Editing a minibinder against a Nocardia terpenica recombinase domain

The surface this binder covered was an exposed strand edge, with charged side chains around it and a helix and loops alongside. It belongs to a resolvase/invertase-type recombinase catalytic domain-containing protein from Nocardia terpenica, possibly as one domain of a longer chain. All the structures and binding effects here were computed, and none was measured.

Target sequence: MKGKAIGYLNRELCTSGAQQDAQEHQMLEVAGQKAVDLVKIFAPSSCAMKIIDDPIRRLKIVAERRGATTVIVPSRRHLDRREAEVTQHYTLIEAAPDGGGGPVMWPIGSSIADFHRRPCAEIVT

Starting binder, 85 residues: MIRVRLIITEEKMRRMSPEERRDLARLLGFFYKNGADVRISEDGEEITVEMSNETYRKLVSDPVLKKAHNTVRFVANEYSIERLN

Computed backbone of the complex, before any changes:
Amino acid sequence: MKGKAIGYLNRELCTSGAQQDAQEHQMLEVAGQKAVDLVKIFAPSSCAMKIIDDPIRRLKIVAERRGATTVIVPSRRHLDRREAEVTQHYTLIEAAPDGGGGPVMWPIGSSIADFHRRPCAEIVT
Amino acid sequence: MIRVRLIITEEKMRRMSPEERRDLARLLGFFYKNGADVRISEDGEEITVEMSNETYRKLVSDPVLKKAHNTVRFVANEYSIERLN
């Protein structure tokens, strides 16, 4: 039985609806490669008035509701340096990490120190 | 069964271009025409659409509808898509 995954992307990092669509398809493709069932893709925006809550907190609620054990992102910069909050409870997959090299998987329990040893590409904030 | 959920605030709706508004209308018209279950919240800001897998395939196969879908997902304040079965 396949484990379930939630896809997450920070829409503010997308440059067009077409790019967002492409990143979503890439996450779906990588889910198939990693034998996880991508059941939902969640793409919040920081400007939504009904989203007062922390987007990572909302992601955890979505994942719990669907019984997911894996979170897939295009790259970890979509998590705005909050990767460890996700890996507290979830396997994290980067479908297309910055710098190339194909998908990267971070097991549950990966720490801030682990992420610092493998820095993502420059984060522009 | 596929569920798409959109949040488009009143403020965002006011700022949408005529082209973006036409794309939204085209998308909603497609959903109604194809028997999708379209639910709009009381304040009008949250749109939830449940459709068959066949209807979703039509949506993503037609270049005009696919463009409209991409416009709306990018303009919306929030977007999600999920498989229900």
């Amino acid at each position: 039985m396949k484990g379930k995954a939630i896809g997450y992307l920070n829409r503010e990092l997308c440059t067009s609806g077409a790019q967002q669509d492409a990143q979503e398809h890439q996450m779906l493709e990588v889910a198939g490669q990693k034998a996880v069932d991508l059941v939902k893709i969640f793409a919040p925006s920081s400007c939504a008035m009904k989203i007062i809550d922390d987007p990572i907190r909302r992601l955890k609620i979505v994942a719990e509701r669907r019984g997911a054990t894996t979170v897939i992102v295009p790259s970890r910069r979509h998590l705005d340096r909050r990767e460890a909050e996700v890996t507290q409870h979830y396997t994290l997959i980067e479908a297309a990490p910055d710098g190339g090299g194909g998908p990267v998987m971070w097991p549950i329990g990966s720490s801030i120190a682990d992420f610092h040893r493998r820095p993502c590409a420059e984060i522009v904030t | 069964m596929i569920r798409v959920r959109l949040i488009i605030t009143e403020e965002k709706m006011r700022r949408m271009s005529p082209e973006e508004r036409r794309d939204l209308a085209r998308l909603l018209g497609f959903f109604y025409k194809n028997g999708a279950d379209v639910r709009i919240s009381e304040d009008g800001e949250e749109i939830t659409v449940e459709m068959s897998n066949e209807t979703y395939r039509k949506l993503v196969s037609d270049p005009v509808l696919k463009k409209a879908h991409n416009t709306v997902r990018f303009v919306a304040n929030e977007y999600s898509i999920e498989r229900l079965n």

In the starting model, the binder's fourth strand paired with the target's backbone at Val39, Ile41, Ala43 and Ser45. Its fourth helix lay against the target's Cys14 to Gly17, with the binder's Lys66 and Arg73 reaching acidic side chains nearby. Each trial edited the running best, which at first was this design.

Trial 1 was E82Q. The binder's Glu82, on the fourth strand, formed salt bridges with the target's Lys40 and Arg66. With the edit engineered in, the target was predicted to find the binder a far looser partner, and no reliable complex emerged. Glutamine keeps the size of glutamate but lacks its charge, which suggests that the charge mattered between these basic residues.

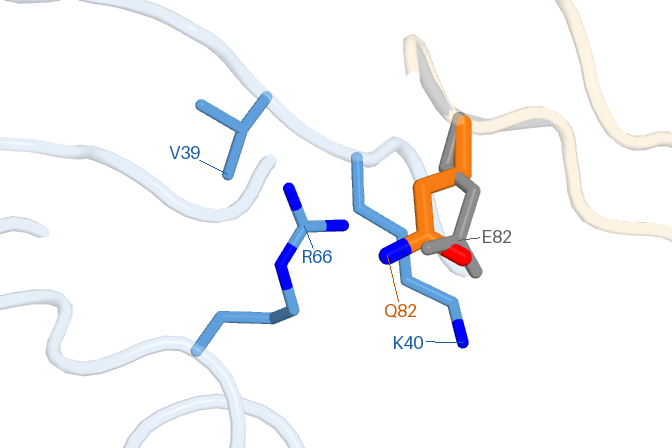
E82Q near the target's Val39, Lys40 and Arg66, with the old side chain gray, the new one orange and the target blue. Only one of the repeated predictions is pictured each time, with dashes for its possible hydrogen bonds; the text counts only contacts that most of the models share.

Trial 2 was G29L, at a second-helix glycine with no lasting target contact. On this binder, it was predicted to bind more tightly, and it became the running best. Leu29 made no lasting contact either. Leucine favors a helix more than glycine does, so it may have steadied the binder's fold.

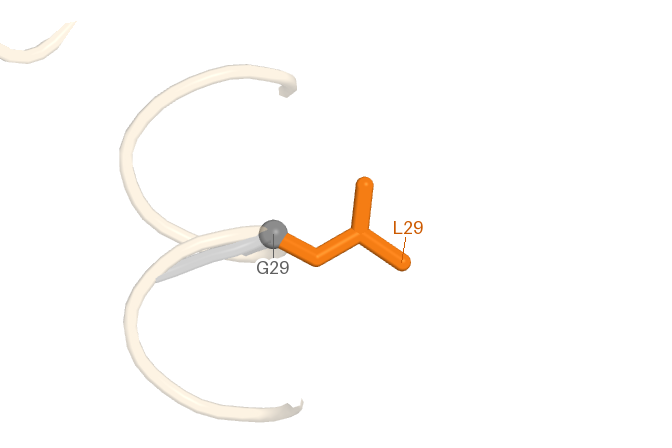
G29L, with no target residue close enough to draw.

Trial 3 was E78V. The binder's Glu78, on the fourth strand, rested against the target's Phe42 and Pro44 and paired with its Arg58. The variant was a drop, with much worse computed binding and no dependable placement. Valine suits strands, but it cannot form a salt bridge, and that loss probably counted.

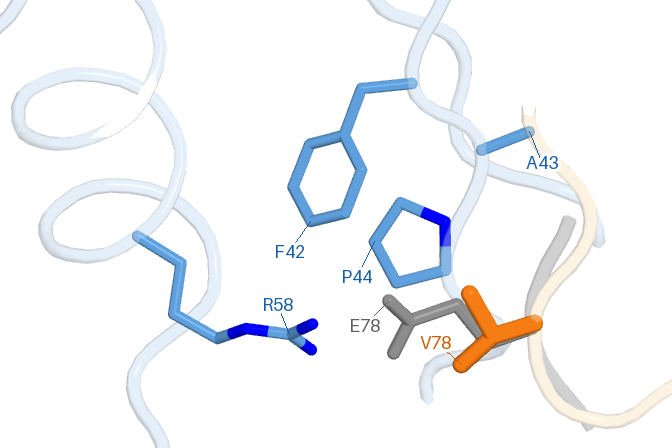
E78V beside the target's Phe42, Pro44 and Arg58.

Trial 4 was E82D+R83S. Next to Glu82 and its salt bridges, the binder's Arg83 paired with the target's Asp37 and made backbone hydrogen bonds to its Val39 and Arg66. The target was expected to find this a much looser partner, and the docking was uncertain. Aspartate keeps the charge but has less reach, while serine gives up the pairing with Asp37. Either could have been responsible.

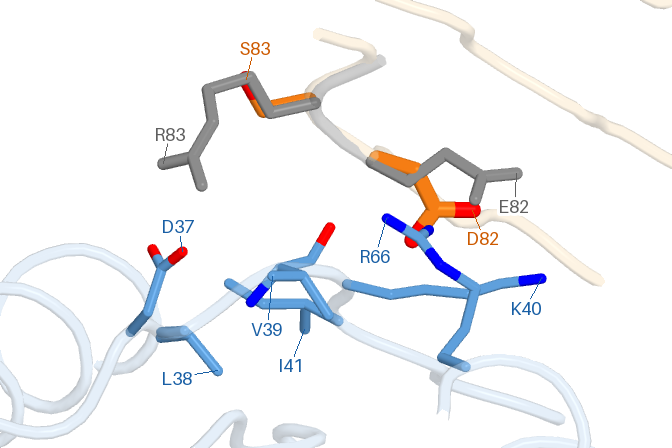
E82D+R83S near the target's Asp37, Val39, Lys40 and Arg66.

Trial 5 was M13R+D23E, in the binder's first and second helices, where neither residue consistently touched the target. On this binder, the pair gave tighter modelled binding and joined G29L in the running best. The new residues also stayed off the target, so contacts did not explain the gain, and neither edit could be credited alone.

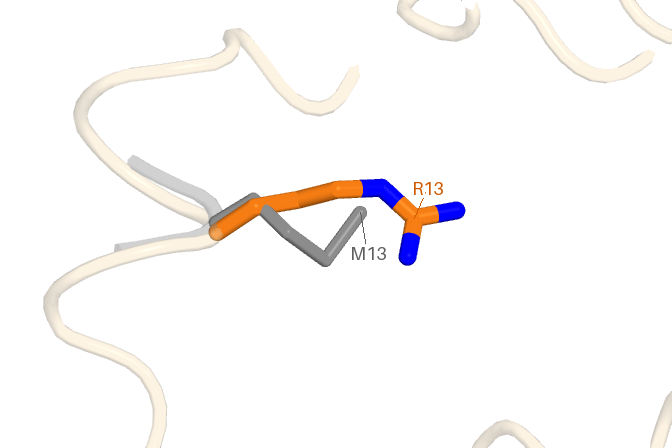
M13R, with no target residue within drawing range.

Trial 6 was F74R+S80E. The binder's Phe74, in the fourth helix, lay across the target's Cys14, Thr15, Ser16 and Gly17, and its backbone hydrogen-bonded to the target's Arg11. Ser80, on the binder's strand, touched the target's Phe42. This variant was dropped, predicted to bind far worse and lacking a credible bound position. Both edits put charges where uncharged side chains had packed, so either may have hurt.

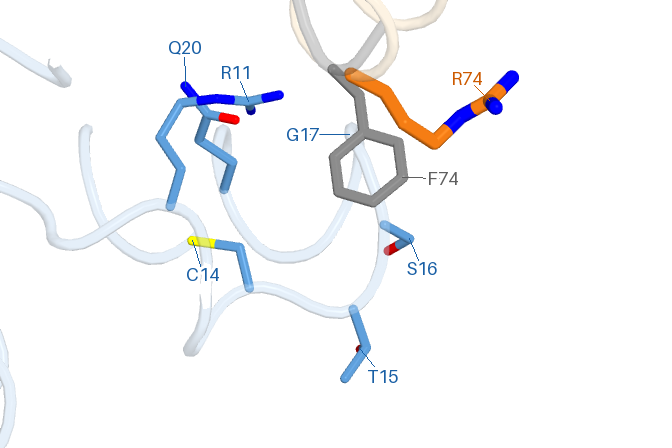
F74R beside the target's Arg11 and Cys14 to Gly17.

Trial 7 was F74D+A76W, changing the same phenylalanine along with the binder's Ala76, a loop residue whose backbone also bonded to the target's Arg11. The prediction was that the target would find it a far looser partner, with no trustworthy complex. Aspartate cannot supply a ring's broad surface, and tryptophan may have crowded the short link between helix and strand.

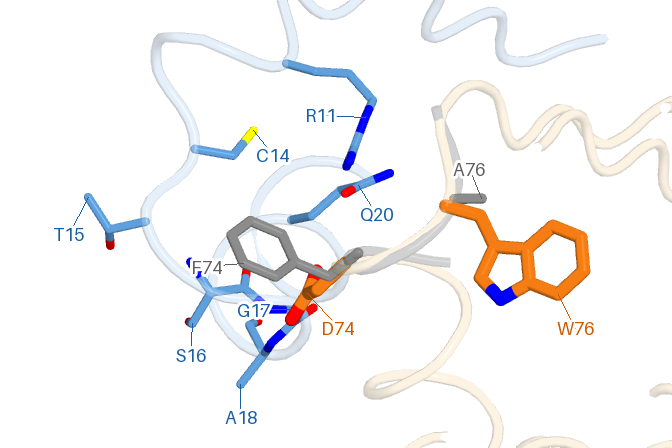
F74D+A76W near the target's Arg11, Cys14 to Gly17, and Gln20.

Trial 8 was A76V+E78I. It replaced that alanine and Glu78, which now contacted the target's Pro44 and Arg58. On this binder, the pair was computed to bind much more loosely, and its placement was unreliable. Losing the acid could have been enough, as with E78V, leaving the effect of Val76 unknown.

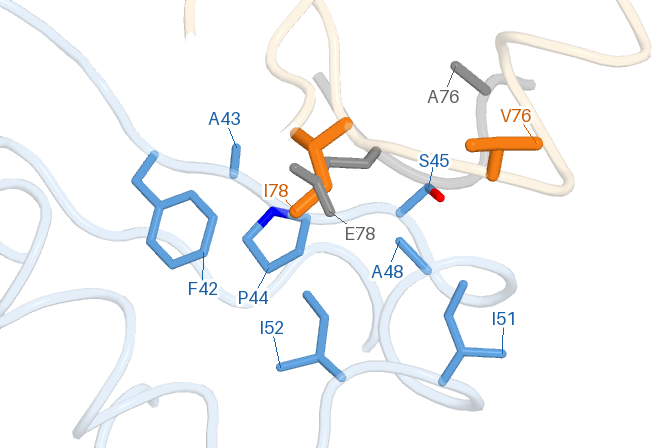
A76V+E78I near the target's Phe42, Ala43, Pro44 and Ser45.

Trial 9 was N70G+F74L. The binder's Asn70 touched the target's Gly17 and Asp21, a helical turn away from Phe74 and its patch. The variant was a drop, with far worse predicted binding and no settled position on the target. Glycine removes a side chain and can loosen a helix, while leucine covers less surface than phenylalanine. Both may have contributed.

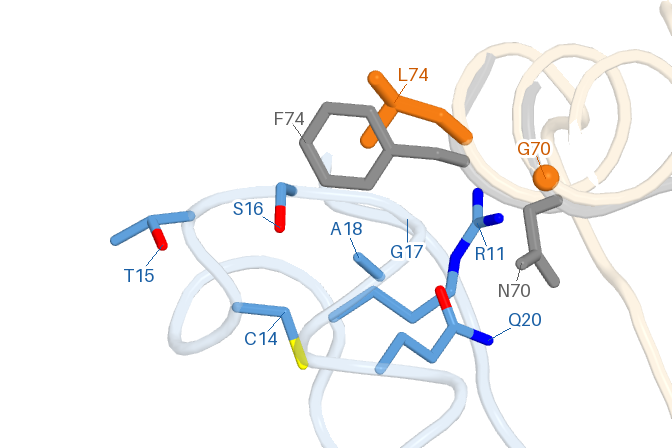
N70G+F74L beside the target's Arg11 and Cys14 to Ala18.

Trial 10 was E82L, returning to the glutamate between the target's Lys40 and Arg66. With leucine there, the target was expected to find the binder a much looser partner, and the model could not place it with confidence. As with glutamine, the missing charge was the likely cause.

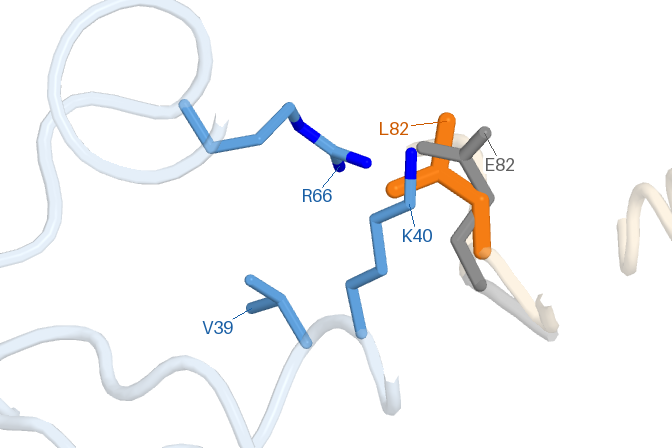
E82L near the target's Val39, Lys40 and Arg66.

Trial 11 was I81Y. The binder's Ile81 paired with the target's Ile41 through their backbones. On this binder, the edit was predicted to loosen binding, and it was not kept. Tyr81 preserved the pairing and added packing against Ile41. The binder's Glu82 and Arg83 also gained contacts, while its Arg73 stopped packing against the target's Gln20. These changes did not clearly explain the decline.

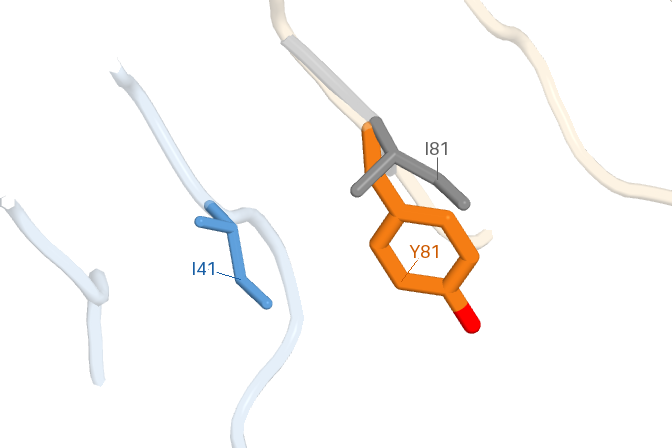
I81Y beside the target's Ile41.

Trial 12 was F74L+A76D, at the binder residues whose backbones held the target's Arg11. This variant was dropped, with much worse computed binding and no convincing complex. An acid near Arg11 might look attractive, but it did not rescue a design lacking the Phe74 ring. The two effects could not be separated.

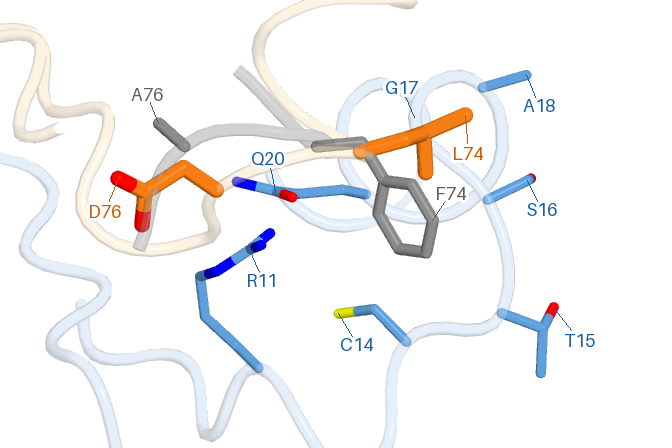
F74L+A76D near the target's Arg11 and Cys14 to Gly17.

Trial 13 was V75A. The binder's Val75, at the end of the fourth helix, only grazed the target's Arg11. The target was predicted to find this a looser partner, so the running best stood. Ala75 had no persistent target contact, and the backbone bond from the binder's Arg73 to Arg11 disappeared. Valine may have helped support the end of the helix.

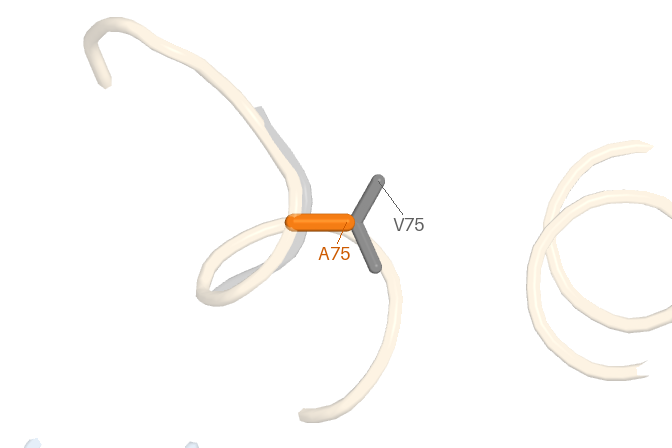
V75A, with no target residue near enough to show.

Trial 14 was I81H, again at the strand residue paired with the target's Ile41. On this binder, modelled binding was about the same as for the running best, which stayed in place. His81 kept the backbone pairing and packed against Ile41. The Arg73 bond to Arg11 vanished here too, so that loss alone probably did not explain V75A. Extra packing on Ile41 had helped with neither ring.

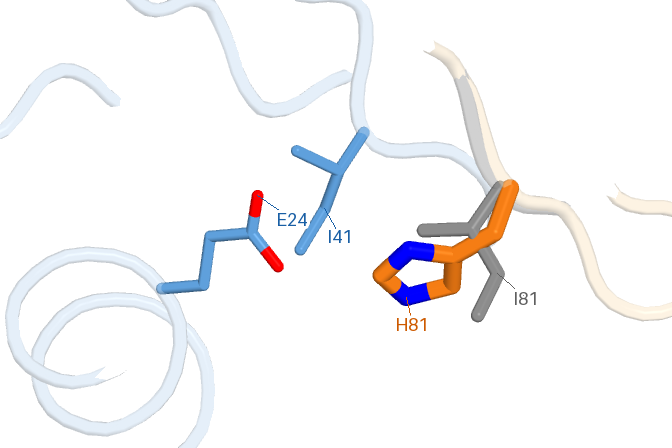
I81H near the target's Glu24 and Ile41.

Trial 15 was V75M+E78T, replacing the valine that brushed the target's Arg11 and the glutamate paired with its Arg58. The variant was a drop, predicted to bind far worse, with its position left in doubt. Threonine is polar but short and uncharged, so the lost salt bridge was again a plausible cause. Methionine's share was unknown.

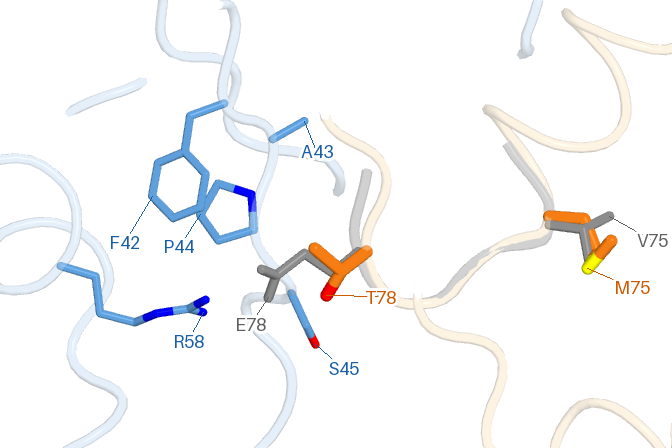
V75M+E78T near the target's Phe42, Pro44 and Arg58.

Trial 16 was H69Y, at a fourth-helix histidine with no regular target contact. With this edit, the target was predicted to find the binder a far tighter partner, and it was carried forward. Tyr69 had no regular contact either, but the interface shifted. The binder's Tyr79 gained packing against the target's Arg11 and Gln20. The binder's Arg73 moved its backbone bond from Arg11 to Gln20 and stopped packing on the latter, while its Asn77 lost the pairing with the target's Ser45. The new ring may have adjusted how the helix and strand sat together.

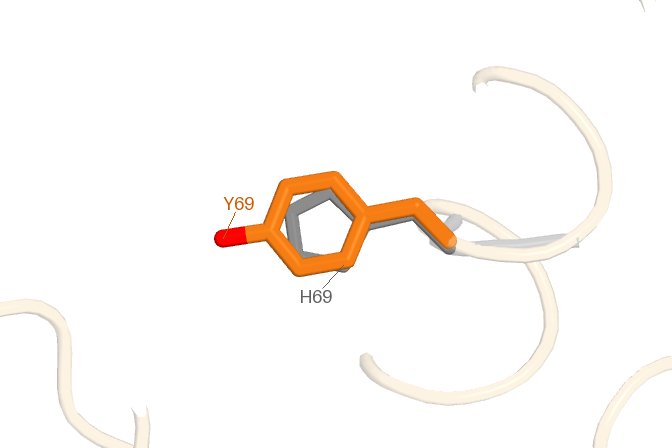
H69Y, with no target residue close enough to appear.

Trial 17 was N70R+E82Y. The binder's Asn70 touched the target's Gly17 and Asp21, and Glu82 both packed and formed salt bridges with the target's Lys40 and Arg66. On this binder, the pair was computed to bind much more loosely and was discarded. Arg70 added contact with the target's Ala18, and Tyr82 kept the packing and hydrogen-bonded to Arg66. However, the salt bridges at position 82 were gone, as was the one from the binder's Lys66 to the target's Asp21. Those losses probably outweighed the additions.

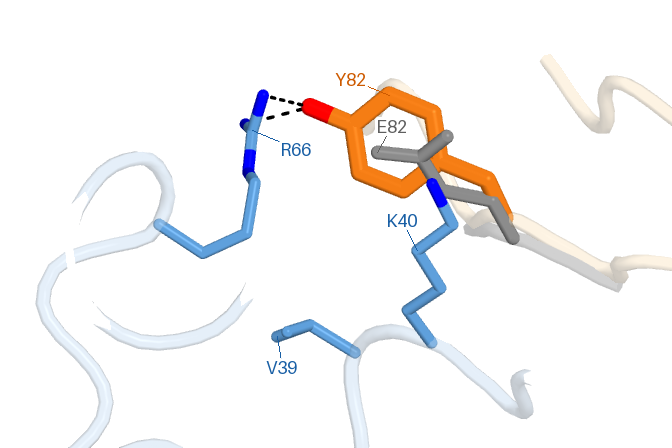
E82Y beside the target's Val39, Lys40 and Arg66.

Trial 18 was A76R, at the loop alanine whose backbone bonded to the target's Arg11. The variant was dropped, with far worse expected binding and no reliable docking. This edit isolated the position. Charge repulsion from Arg11 was possible, but a need for a small residue would also fit the paired trials with tryptophan, valine and aspartate.

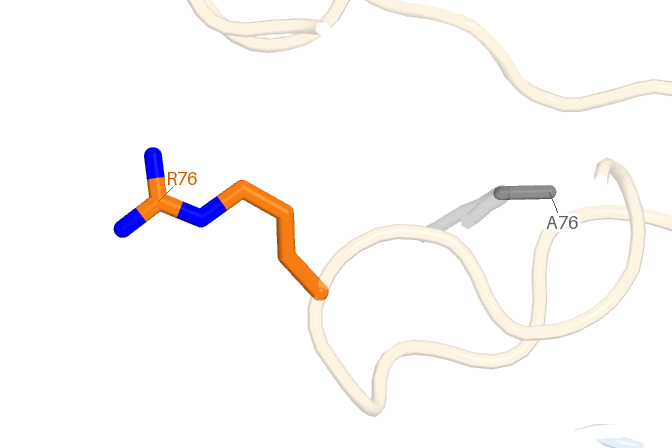
A76R, with no target residue drawn.

Trial 19 was E78F, at the glutamate contacting the target's Pro44 and Arg58. The target was predicted to find this a much looser partner, and it was not kept. Phe78 packed against the target's Phe42 and Pro44, and the Asn77 pairing with Ser45 returned. But the salt bridge was lost, along with the Arg73 bond to Gln20 and the Tyr79 packing on Arg11. Nonpolar contact apparently could not replace the acid.

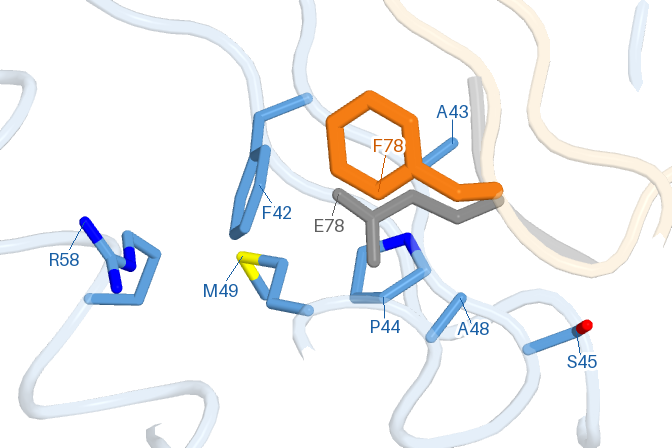
E78F beside the target's Phe42, Pro44 and Arg58.

The best design overall was G29L+M13R+D23E+H69Y. It was predicted to bind far better than the start, with a confidently modelled interface, although none of its new side chains steadily touched the target.

Final sequence: MIRVRLIITEEKRRRMSPEERRELARLLLFFYKNGADVRISEDGEEITVEMSNETYRKLVSDPVLKKAYNTVRFVANEYSIERLN

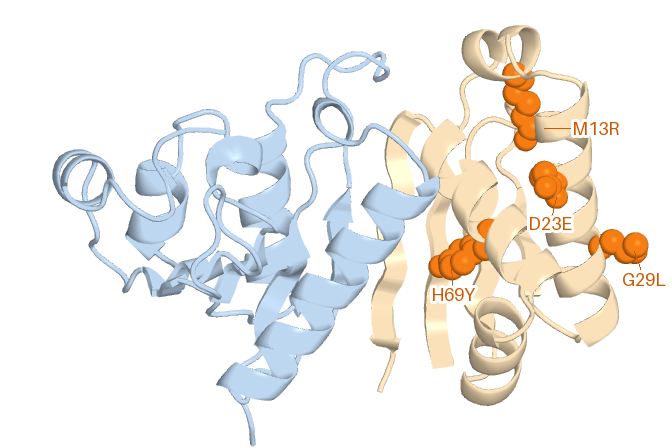
The final complex, with the target pale blue, the binder pale orange and the changed side chains as orange spheres.

The predictions favor a binder whose strand pairs with the target's Val39, Ile41 and Ala43 and carries glutamates at 78 and 82, facing the target's Arg58 and its Lys40 and Arg66. They favor a small residue at binder position 76, valine over alanine at 75, and isoleucine or histidine over tyrosine at 81. The binder's Phe74 over the target's Cys14 to Gly17, and its Arg83 by the target's Asp37, look worth keeping, though each was only changed in pairs. The final model also used the binder's Lys66, Arg73 and Tyr79, all untested, against the target's acidic Asp21 and Glu24.

The things to avoid, on these predictions, are trading either glutamate for an uncharged side chain and enlarging Ala76. The computed gains came from helix positions without direct target contact, most of all tyrosine at 69.